# Shaping a nanobody against CyaY

The target is CyaY, an iron-sulfur cluster assembly protein from Neisseriaceae: MMTESEFLQHSDRLFAHIEDKIDEAGLDFDCRLAGNVLTIEADDGTQIIVNRHTPNQELWIAAKSGGYHFSHQNGAWLATRDGSEFFAVLNQALSAAAGETAEIPPFSG

The starting binder is a 123-residue nanobody: QVQLQESGGGLVQAGGSLRLSCTTSGRISDIKTMSWFRQAPGEEREFVGAIILPVDGTDYADSVKGRFTISRDNAKNTFYLQMNSLKTEDTAVYYCAADYGLFGDSERDVDYWGQGTQVTVSS

In silico complex, binder last:
């Protein structure tokens, strides 16, 4: 289990990674980070929201396909409902919003 | 405060359809998630489905996917649960729920509950 400070530092770097890799890959999304909420918006206004939930030390993804809560387990962010890996879920949401394959590499820390 | 009132419950034969309504009032502008839960006698309350308003997304429990649909009418401040192909195991009290968070598939995350409406599916 991370300390709160470790969780905040790790998730800050994860948010930066997401923004950087979306830009680096030339994906057509606009990213806006405000506090605990990273909003990823496609050209048509479709949104994907990545939220940091500090009290539970979770990351959350909300997309048209539904909502996902992730806890950190042995170096990976895994969905509490079904064990899906965070970037697998994020990439599915990005691809659905783009209408074509749109993926970024996982964050290694 | 937010107030939720369910209606539309009743007795229906298996294979039939029923539409539940959840009328909302009060300070509803900050609600992020509206959801339906259900509880059969002697069982824990279980998630049925949700609409996540900022992303216009929907999520459903596996047991109801393809049979139940959540929709909304913002002009009437009303959420609906359309239930098709009903089975006897769908018999339960159905609760509307509202949440300031982005995803409320756990009753622990719910900020407001309705009073519930009984759905009984006969064989």
């Amino acid at each position: 289990m991370m300390t709160e400070s470790e969780f905040l530092q790790h998730s800050d770097r994860l948010f930066a990674h997401i923004e950087d890799k979306i830009d680096e890959a030339g994906l057509d999304f606009d990213c806006r980070l405000a506090g605990n909420v990273l909003t990823i918006e496609a050209d048509d206004g479709t949104q994907i929201i990545v939220n940091r939930h500090t009290p539970n030390q979770e990351l959350w993804i909300a997309a048209k396909s539904g909502g996902y809560h992730f806890s950190h387990q042995n170096g990976a962010w895994l969905a509490t409902r079904d064990g899906s890996e965070f970037f697998a879920v994020l990439n599915q949401a990005l691809s659905a919003a783009a209408g074509e394959t749109a993926e970024i590499p996982p964050f290694s820390g | 405060q937010v107030q939720l009132q369910e209606s539309g419950g009743g007795l229906v034969q298996a294979g039939g359809s029923l539409r539940l309504s959840c009328t909302t009032s009060g300070r509803i502008s900050d609600i992020k998630t509206m959801s339906w839960f259900r509880q059969a006698p002697g069982e824990e309350r279980e998630f049925v489905g949700a609409i996540i308003l900022p992303v216009d997304g929907t999520d459903y429990a596996d047991s109801v996917k393809g049979r139940f649909t959540i929709s909304r009418d913002n002009a009437k401040n009303t959420f609906y649960l359309q239930m098709n192909s009903l089975k006897t195991e769908d018999t339960a009290v159905y609760y509307c729920a509202a949440d300031y968070g982005l995803f409320g598939d756990s009753e622990r995350d719910v900020d407001y509950w309705g009073q519930g409406t009984q759905v009984t599916v006969s064989s």

Residues are numbered sequentially along each chain, with no antibody scheme. Every structure and outcome here is computed, so each verdict reflects a prediction and not a measurement.

The site lies mostly on CyaY's strands, where I49, W60, A62 and A63 offer nonpolar surface, alongside the polar H69 and the charged E58 and R81. The nanobody starts with I52, V55, T58 and D59 of its CDR2 loop against the target, together with L102 and F103 of CDR3. Each candidate is built from the running best and compared with it.

## CDR2 position 55

Is the V55W variant predicted to be the better binder? No, it is predicted to be far worse. The binder's V55 nestles against CyaY's Q47, I49, A62 and A63, while the tryptophan version has no reliable placement on the target. The double ring may simply be too big.

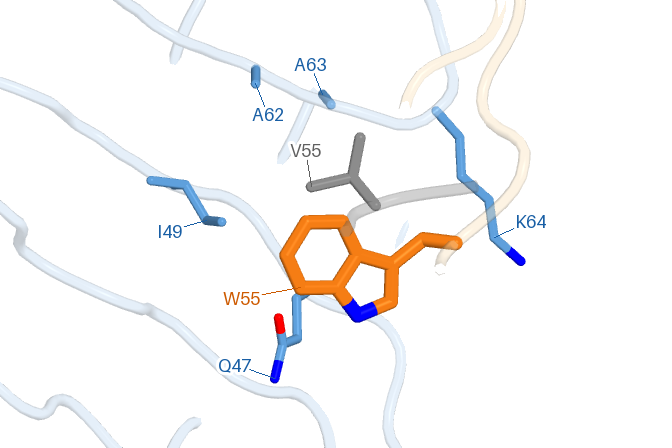
V55W overlaid on the earlier pose near CyaY's Q47, I49, A62 and A63, with the old side chain gray, the new one orange and target residues blue. The close-ups each come from a single predicted structure, whose polar contacts are dashed; the text counts only contacts that most of the models share.

Which way does predicted affinity move with V55I and V110I together? Sharply downward. The binder's V110, in CDR3, has no steady target contact beforehand, and the pair leaves the docking uncertain. One extra carbon at the closely surrounded position 55 is a plausible culprit, but the two changes cannot be separated.

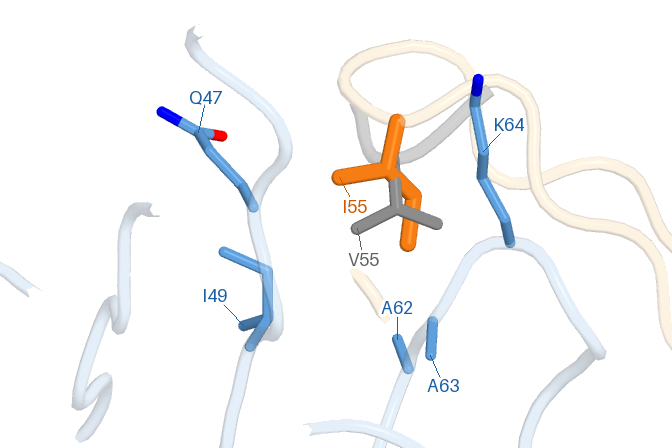
V55I beside CyaY's Q47, I49, A62 and A63.

Does V55M make this a weaker binder? Yes, far weaker in the prediction. Methionine is nonpolar and flexible, yet no convincing complex replaces valine's fit against the target's I49 and its neighbors. All three replacements are larger than valine, which suggests a tight space. The starting design remains the running best.

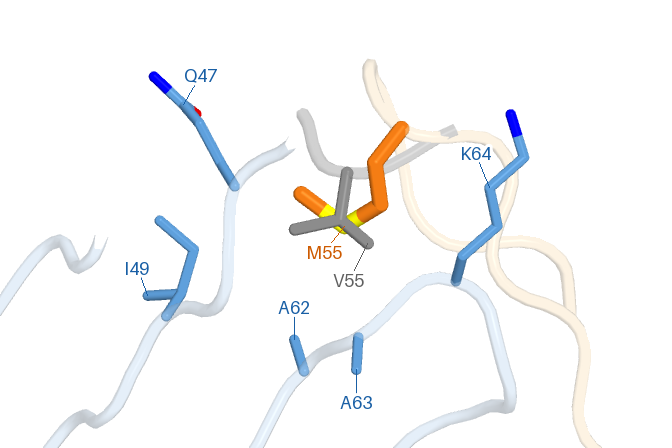
V55M beside CyaY's Q47, I49, A62 and A63.

## CDR3 and the surface around CyaY's H69

Does D105W help, hurt or make no difference? It helps predicted binding. The binder's aspartate only grazes CyaY's H69 and R81, whereas tryptophan rests against both. A broad aromatic face suits the flat groups of histidine and arginine, which may explain the gain. W105 joins the running best.

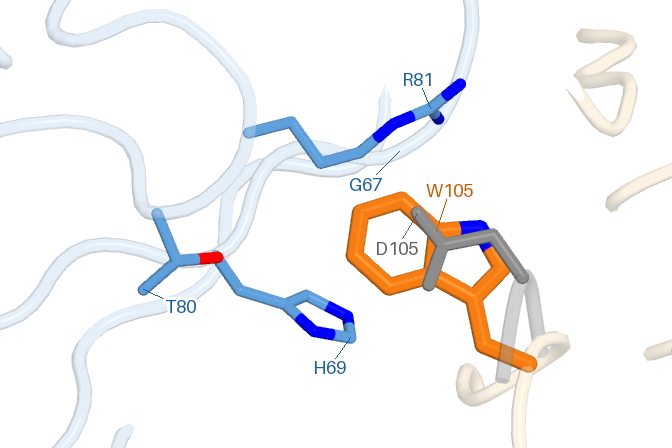
D105W with CyaY's G67, H69, T80 and R81.

Would D99N, G101N, F103D and W105D together be a step backward? Yes, modelled binding worsens. The binder's position 99 still has no steady contact, N101 gains one with CyaY's W60, and D103 keeps phenylalanine's contact with the target's H69 while adding a hydrogen bond.

However, D105 merely brushes that histidine and loses the target's R81, and the binder's D59 loses a hydrogen bond to the backbone of CyaY's G67. Removing two aromatic rings may cost more than the new contacts repay. The changes are dropped.

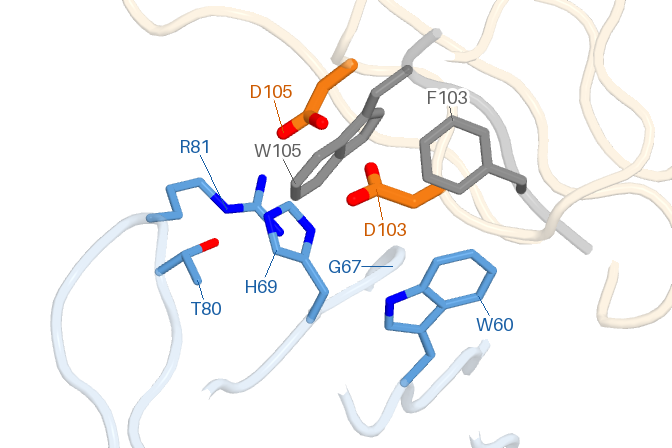
F103D and W105D with CyaY's W60, H69 and R81.

What does S106R do to the predicted strength of the complex? Nothing notable. The binder's serine has no lasting target contact, while arginine forms a salt bridge with CyaY's E58 and both touches and hydrogen-bonds to its H69. These contacts alone do not explain the flat result, though taking charged groups out of water may offset their benefit. The running best keeps serine.

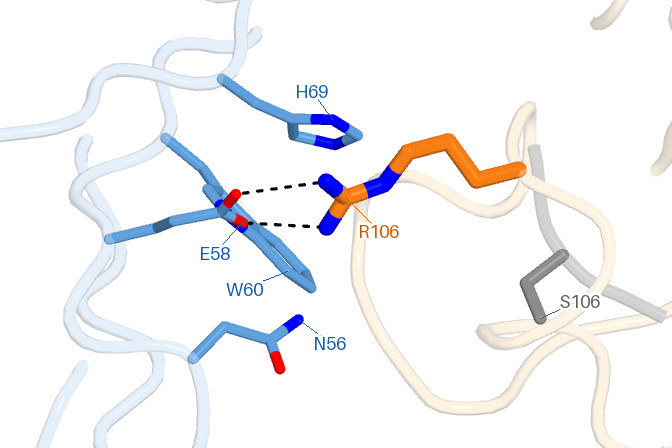
S106R with CyaY's N56, E58, W60 and H69.

## Both loops along CyaY's strands

Is the G57W variant expected to bind better? No, far worse. The binder's G57 skims CyaY's A63 and K64, and with tryptophan there is no dependable bound arrangement. The loop may need glycine's backbone freedom, or it may lack room for a large ring.

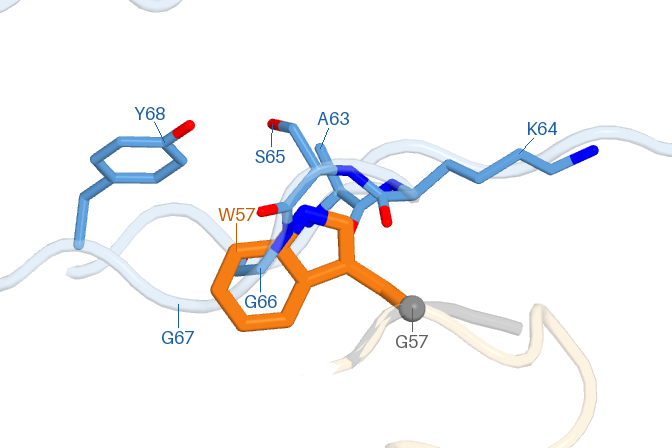
G57W overlaid on the earlier pose beside CyaY's A63 through Y68.

Where does computed affinity go with I52N, P54S, V55Y and G57Q? Steeply down. Beforehand, the binder's I52 lies against CyaY's G66, V55 occupies its usual spot, and P54 and G57 touch the target lightly. Afterward, the nanobody cannot be placed with confidence. Enlarging positions 55 and 57 echoes the earlier losses, though no single change can be blamed.

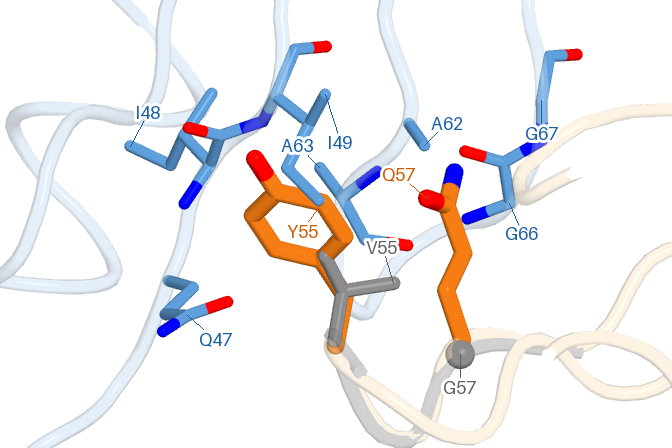
V55Y and G57Q overlaid on the earlier pose near CyaY's Q47, I49, A62, A63 and G66.

Do D99S, G101P, L102Y and W105D make a weaker binder? Yes, much weaker by prediction, with no trustworthy pose. The binder's D99 and G101 have no steady target contacts to lose, but L102 sits on CyaY's I49 and W105 on its H69 and R81. Disturbing that packing, or stiffening the loop with proline, could be responsible.

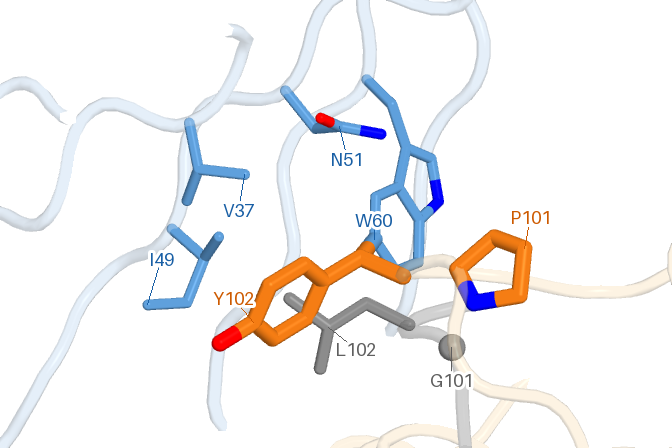
L102Y and G101P with CyaY's V37, I49, N51 and W60.

Is L102K helpful, harmful or neutral? Very harmful to predicted binding. Leucine's contact with the target's I49 gives way to an unresolved interface. Lysine probably suits this spot poorly because it brings a charge to a nonpolar partner.

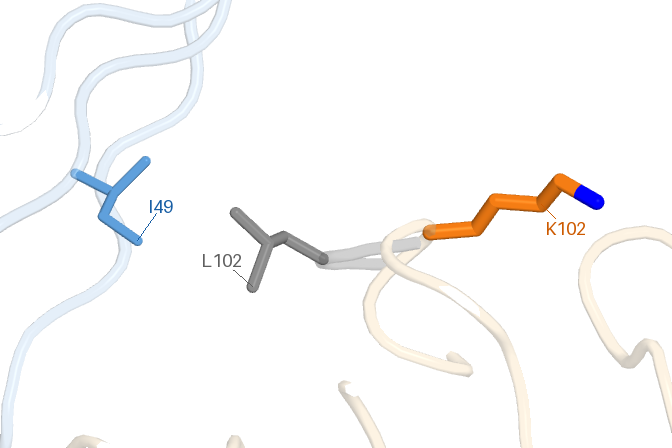
L102K overlaid on the earlier pose beside CyaY's I49.

Would T58P set the binder back? Yes, modelled binding falls a long way, and the docking becomes uncertain. In the running best, T58 only lightly meets CyaY's K64, S65 and G66, but in the starting design it shares a backbone hydrogen bond with that lysine. Proline lacks an amide hydrogen and restricts the backbone, so it may prevent this alignment. The running best still carries only D105W.

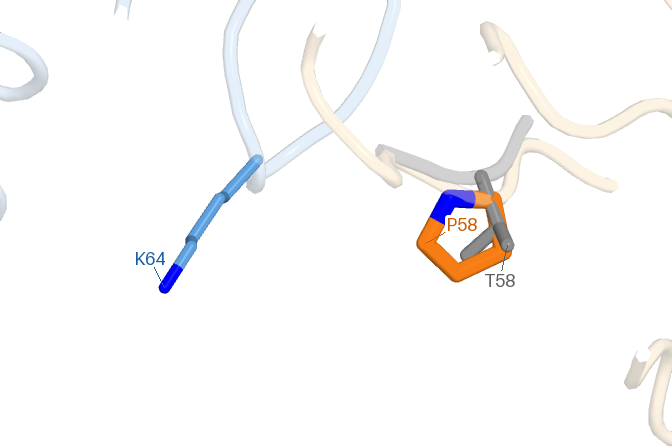
T58P beside CyaY's K64.

What do T58H, G101M, L102I and S106R do to the complex? They are predicted to strengthen it. H58 turns threonine's light touch into a backbone hydrogen bond with CyaY's K64. M101 reaches the target's H53 and W60, where glycine has no steady contact, and I102 keeps the target's I49 while adding its A62. R106, unlike serine, pairs with CyaY's E58 and leans on its H69.

Broader nonpolar packing is a reasonable explanation, especially as S106R alone is neutral, but the credit belongs to the group. All four changes carry forward.

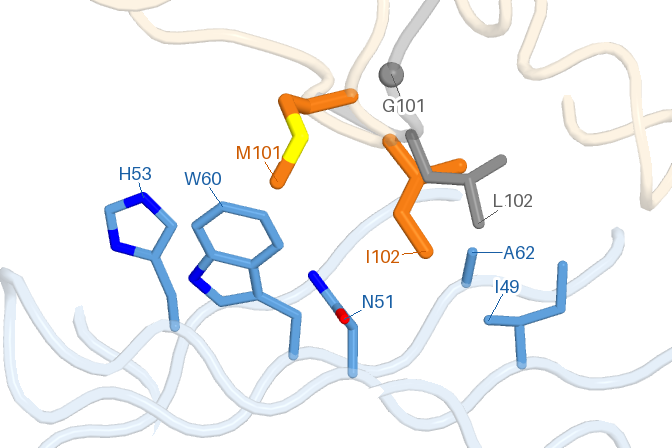
L102I and G101M with CyaY's I49, N51, H53, W60 and A62.

## CDR3 beside CyaY's W60, H69 and R81

Is the F103L variant predicted to be the better binder? No, it is comparable. Leucine retains phenylalanine's contacts with CyaY's W60 and H69, adds its A62 and G67, and makes a backbone hydrogen bond to that histidine. Meanwhile, the binder's W105 trades the target's R81 for G67. An aromatic ring seems dispensable at 103, but without a gain the running best keeps F103.

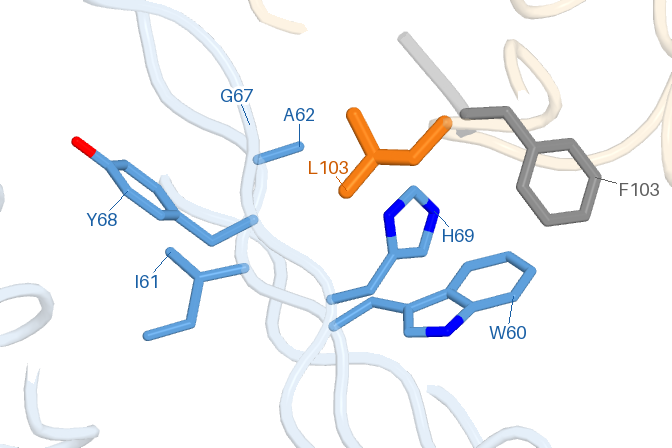
F103L with CyaY's W60, A62, G67 and H69.

Which direction does predicted affinity take with D99G and W105D? Upward. Position 99 has no steady target contact either way. Where W105 lies against CyaY's H69 and R81, D105 now touches and hydrogen-bonds to the histidine and forms a salt bridge with the arginine. The binder's I102 also reaches the target's W60.

This same aspartate hardly meets those residues in the starting design. Perhaps the altered loop, including a flexible G99, positions it better, although neither change is tested alone here. Both enter the running best.

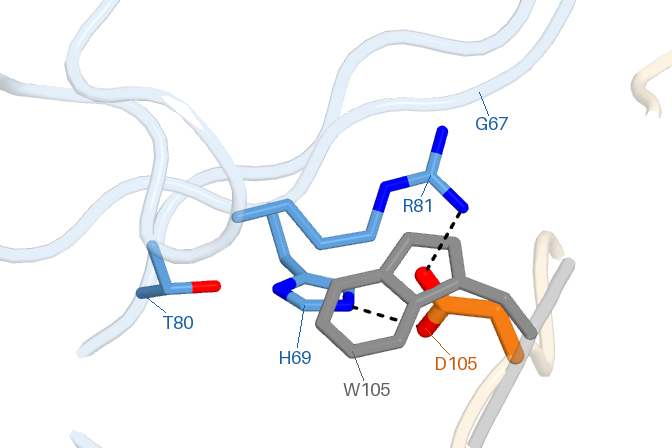
W105D with CyaY's G67, H69, T80 and R81.

## CDR2 and the charged contacts

Does P54I weaken the binder? No, it is predicted to bind more strongly. Proline and isoleucine both rest on CyaY's I49, and the binder's I102 gains a contact with the target's N51. The contacts say little about why, but isoleucine may fit the nonpolar surface better or relax the loop. I54 is kept.

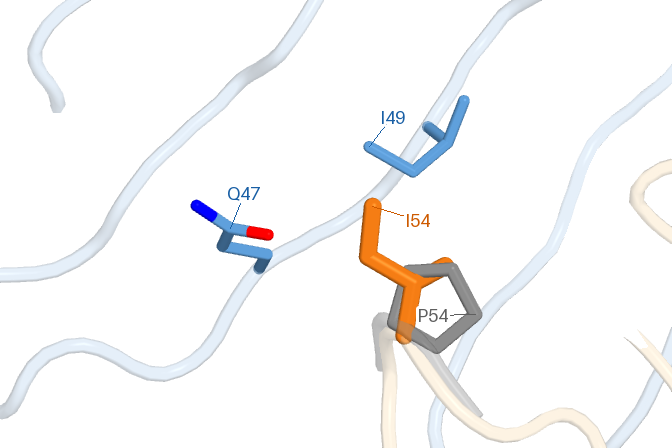
P54I beside CyaY's Q47 and I49.

Do H58N, D59Y, D105W and R106L help, hurt or leave things level? They hurt predicted binding badly, leaving no credible pose. In the running best, H58 bonds to the backbone of CyaY's K64, D59 and D105 form salt bridges with its R81, and R106 pairs with its E58. Removing three charged partners at once is a likely cause, though their separate costs are unknown. The candidate is set aside.

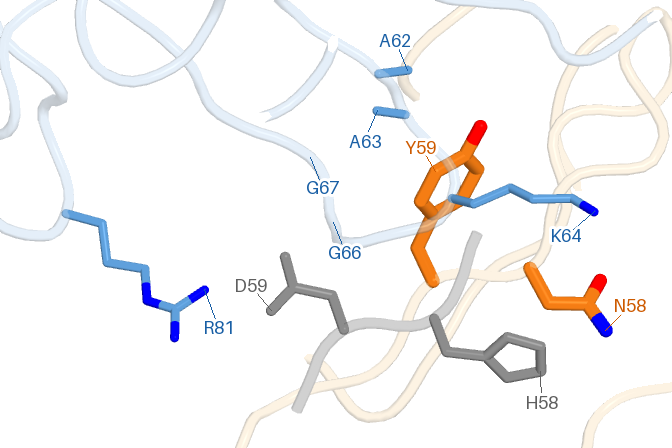
D59Y and H58N with CyaY's K64, G66, G67 and R81.

## The whole interface

The overall best carries P54I, T58H, D99G, G101M, L102I and S106R, with position 105 back at its original aspartate. Its interface is confidently modelled, and it is predicted to bind far better than the starting design.

Its sequence is: QVQLQESGGGLVQAGGSLRLSCTTSGRISDIKTMSWFRQAPGEEREFVGAIILIVDGHDYADSVKGRFTISRDNAKNTFYLQMNSLKTEDTAVYYCAAGYMIFGDRERDVDYWGQGTQVTVSS

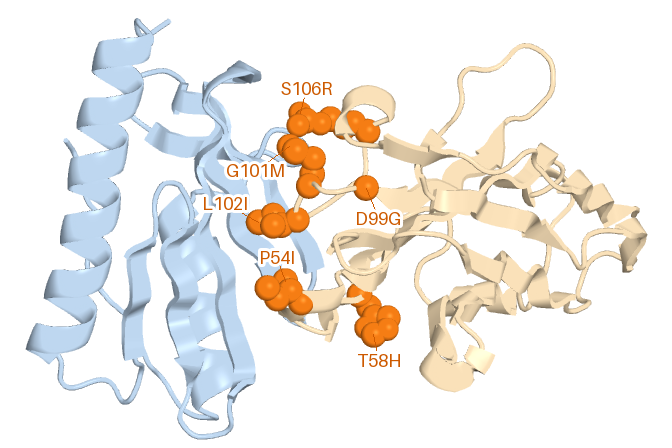
The final complex, with CyaY pale blue, the nanobody pale orange and side chains that differ from the start as orange spheres.

The predictions favor a binder that covers CyaY's strands with well-fitted nonpolar side chains. In CDR2, that means I52 and I54 beside a compact V55. In CDR3, it means M101, I102 and either phenylalanine or leucine at 103, all meeting the target's W60.

Around this packing, they favor a backbone hydrogen bond from position 58 to CyaY's K64, and aspartates at 59 and 105 facing its R81. Position 105 depends on context, since tryptophan does better in the starting loop. The binder's R106 and R108 complement the target's E58, although adding R106 alone brings no predicted gain.

The changes to avoid are larger side chains at 55, bulk at 57, proline at 58, lysine at 102, and removing several salt bridges together.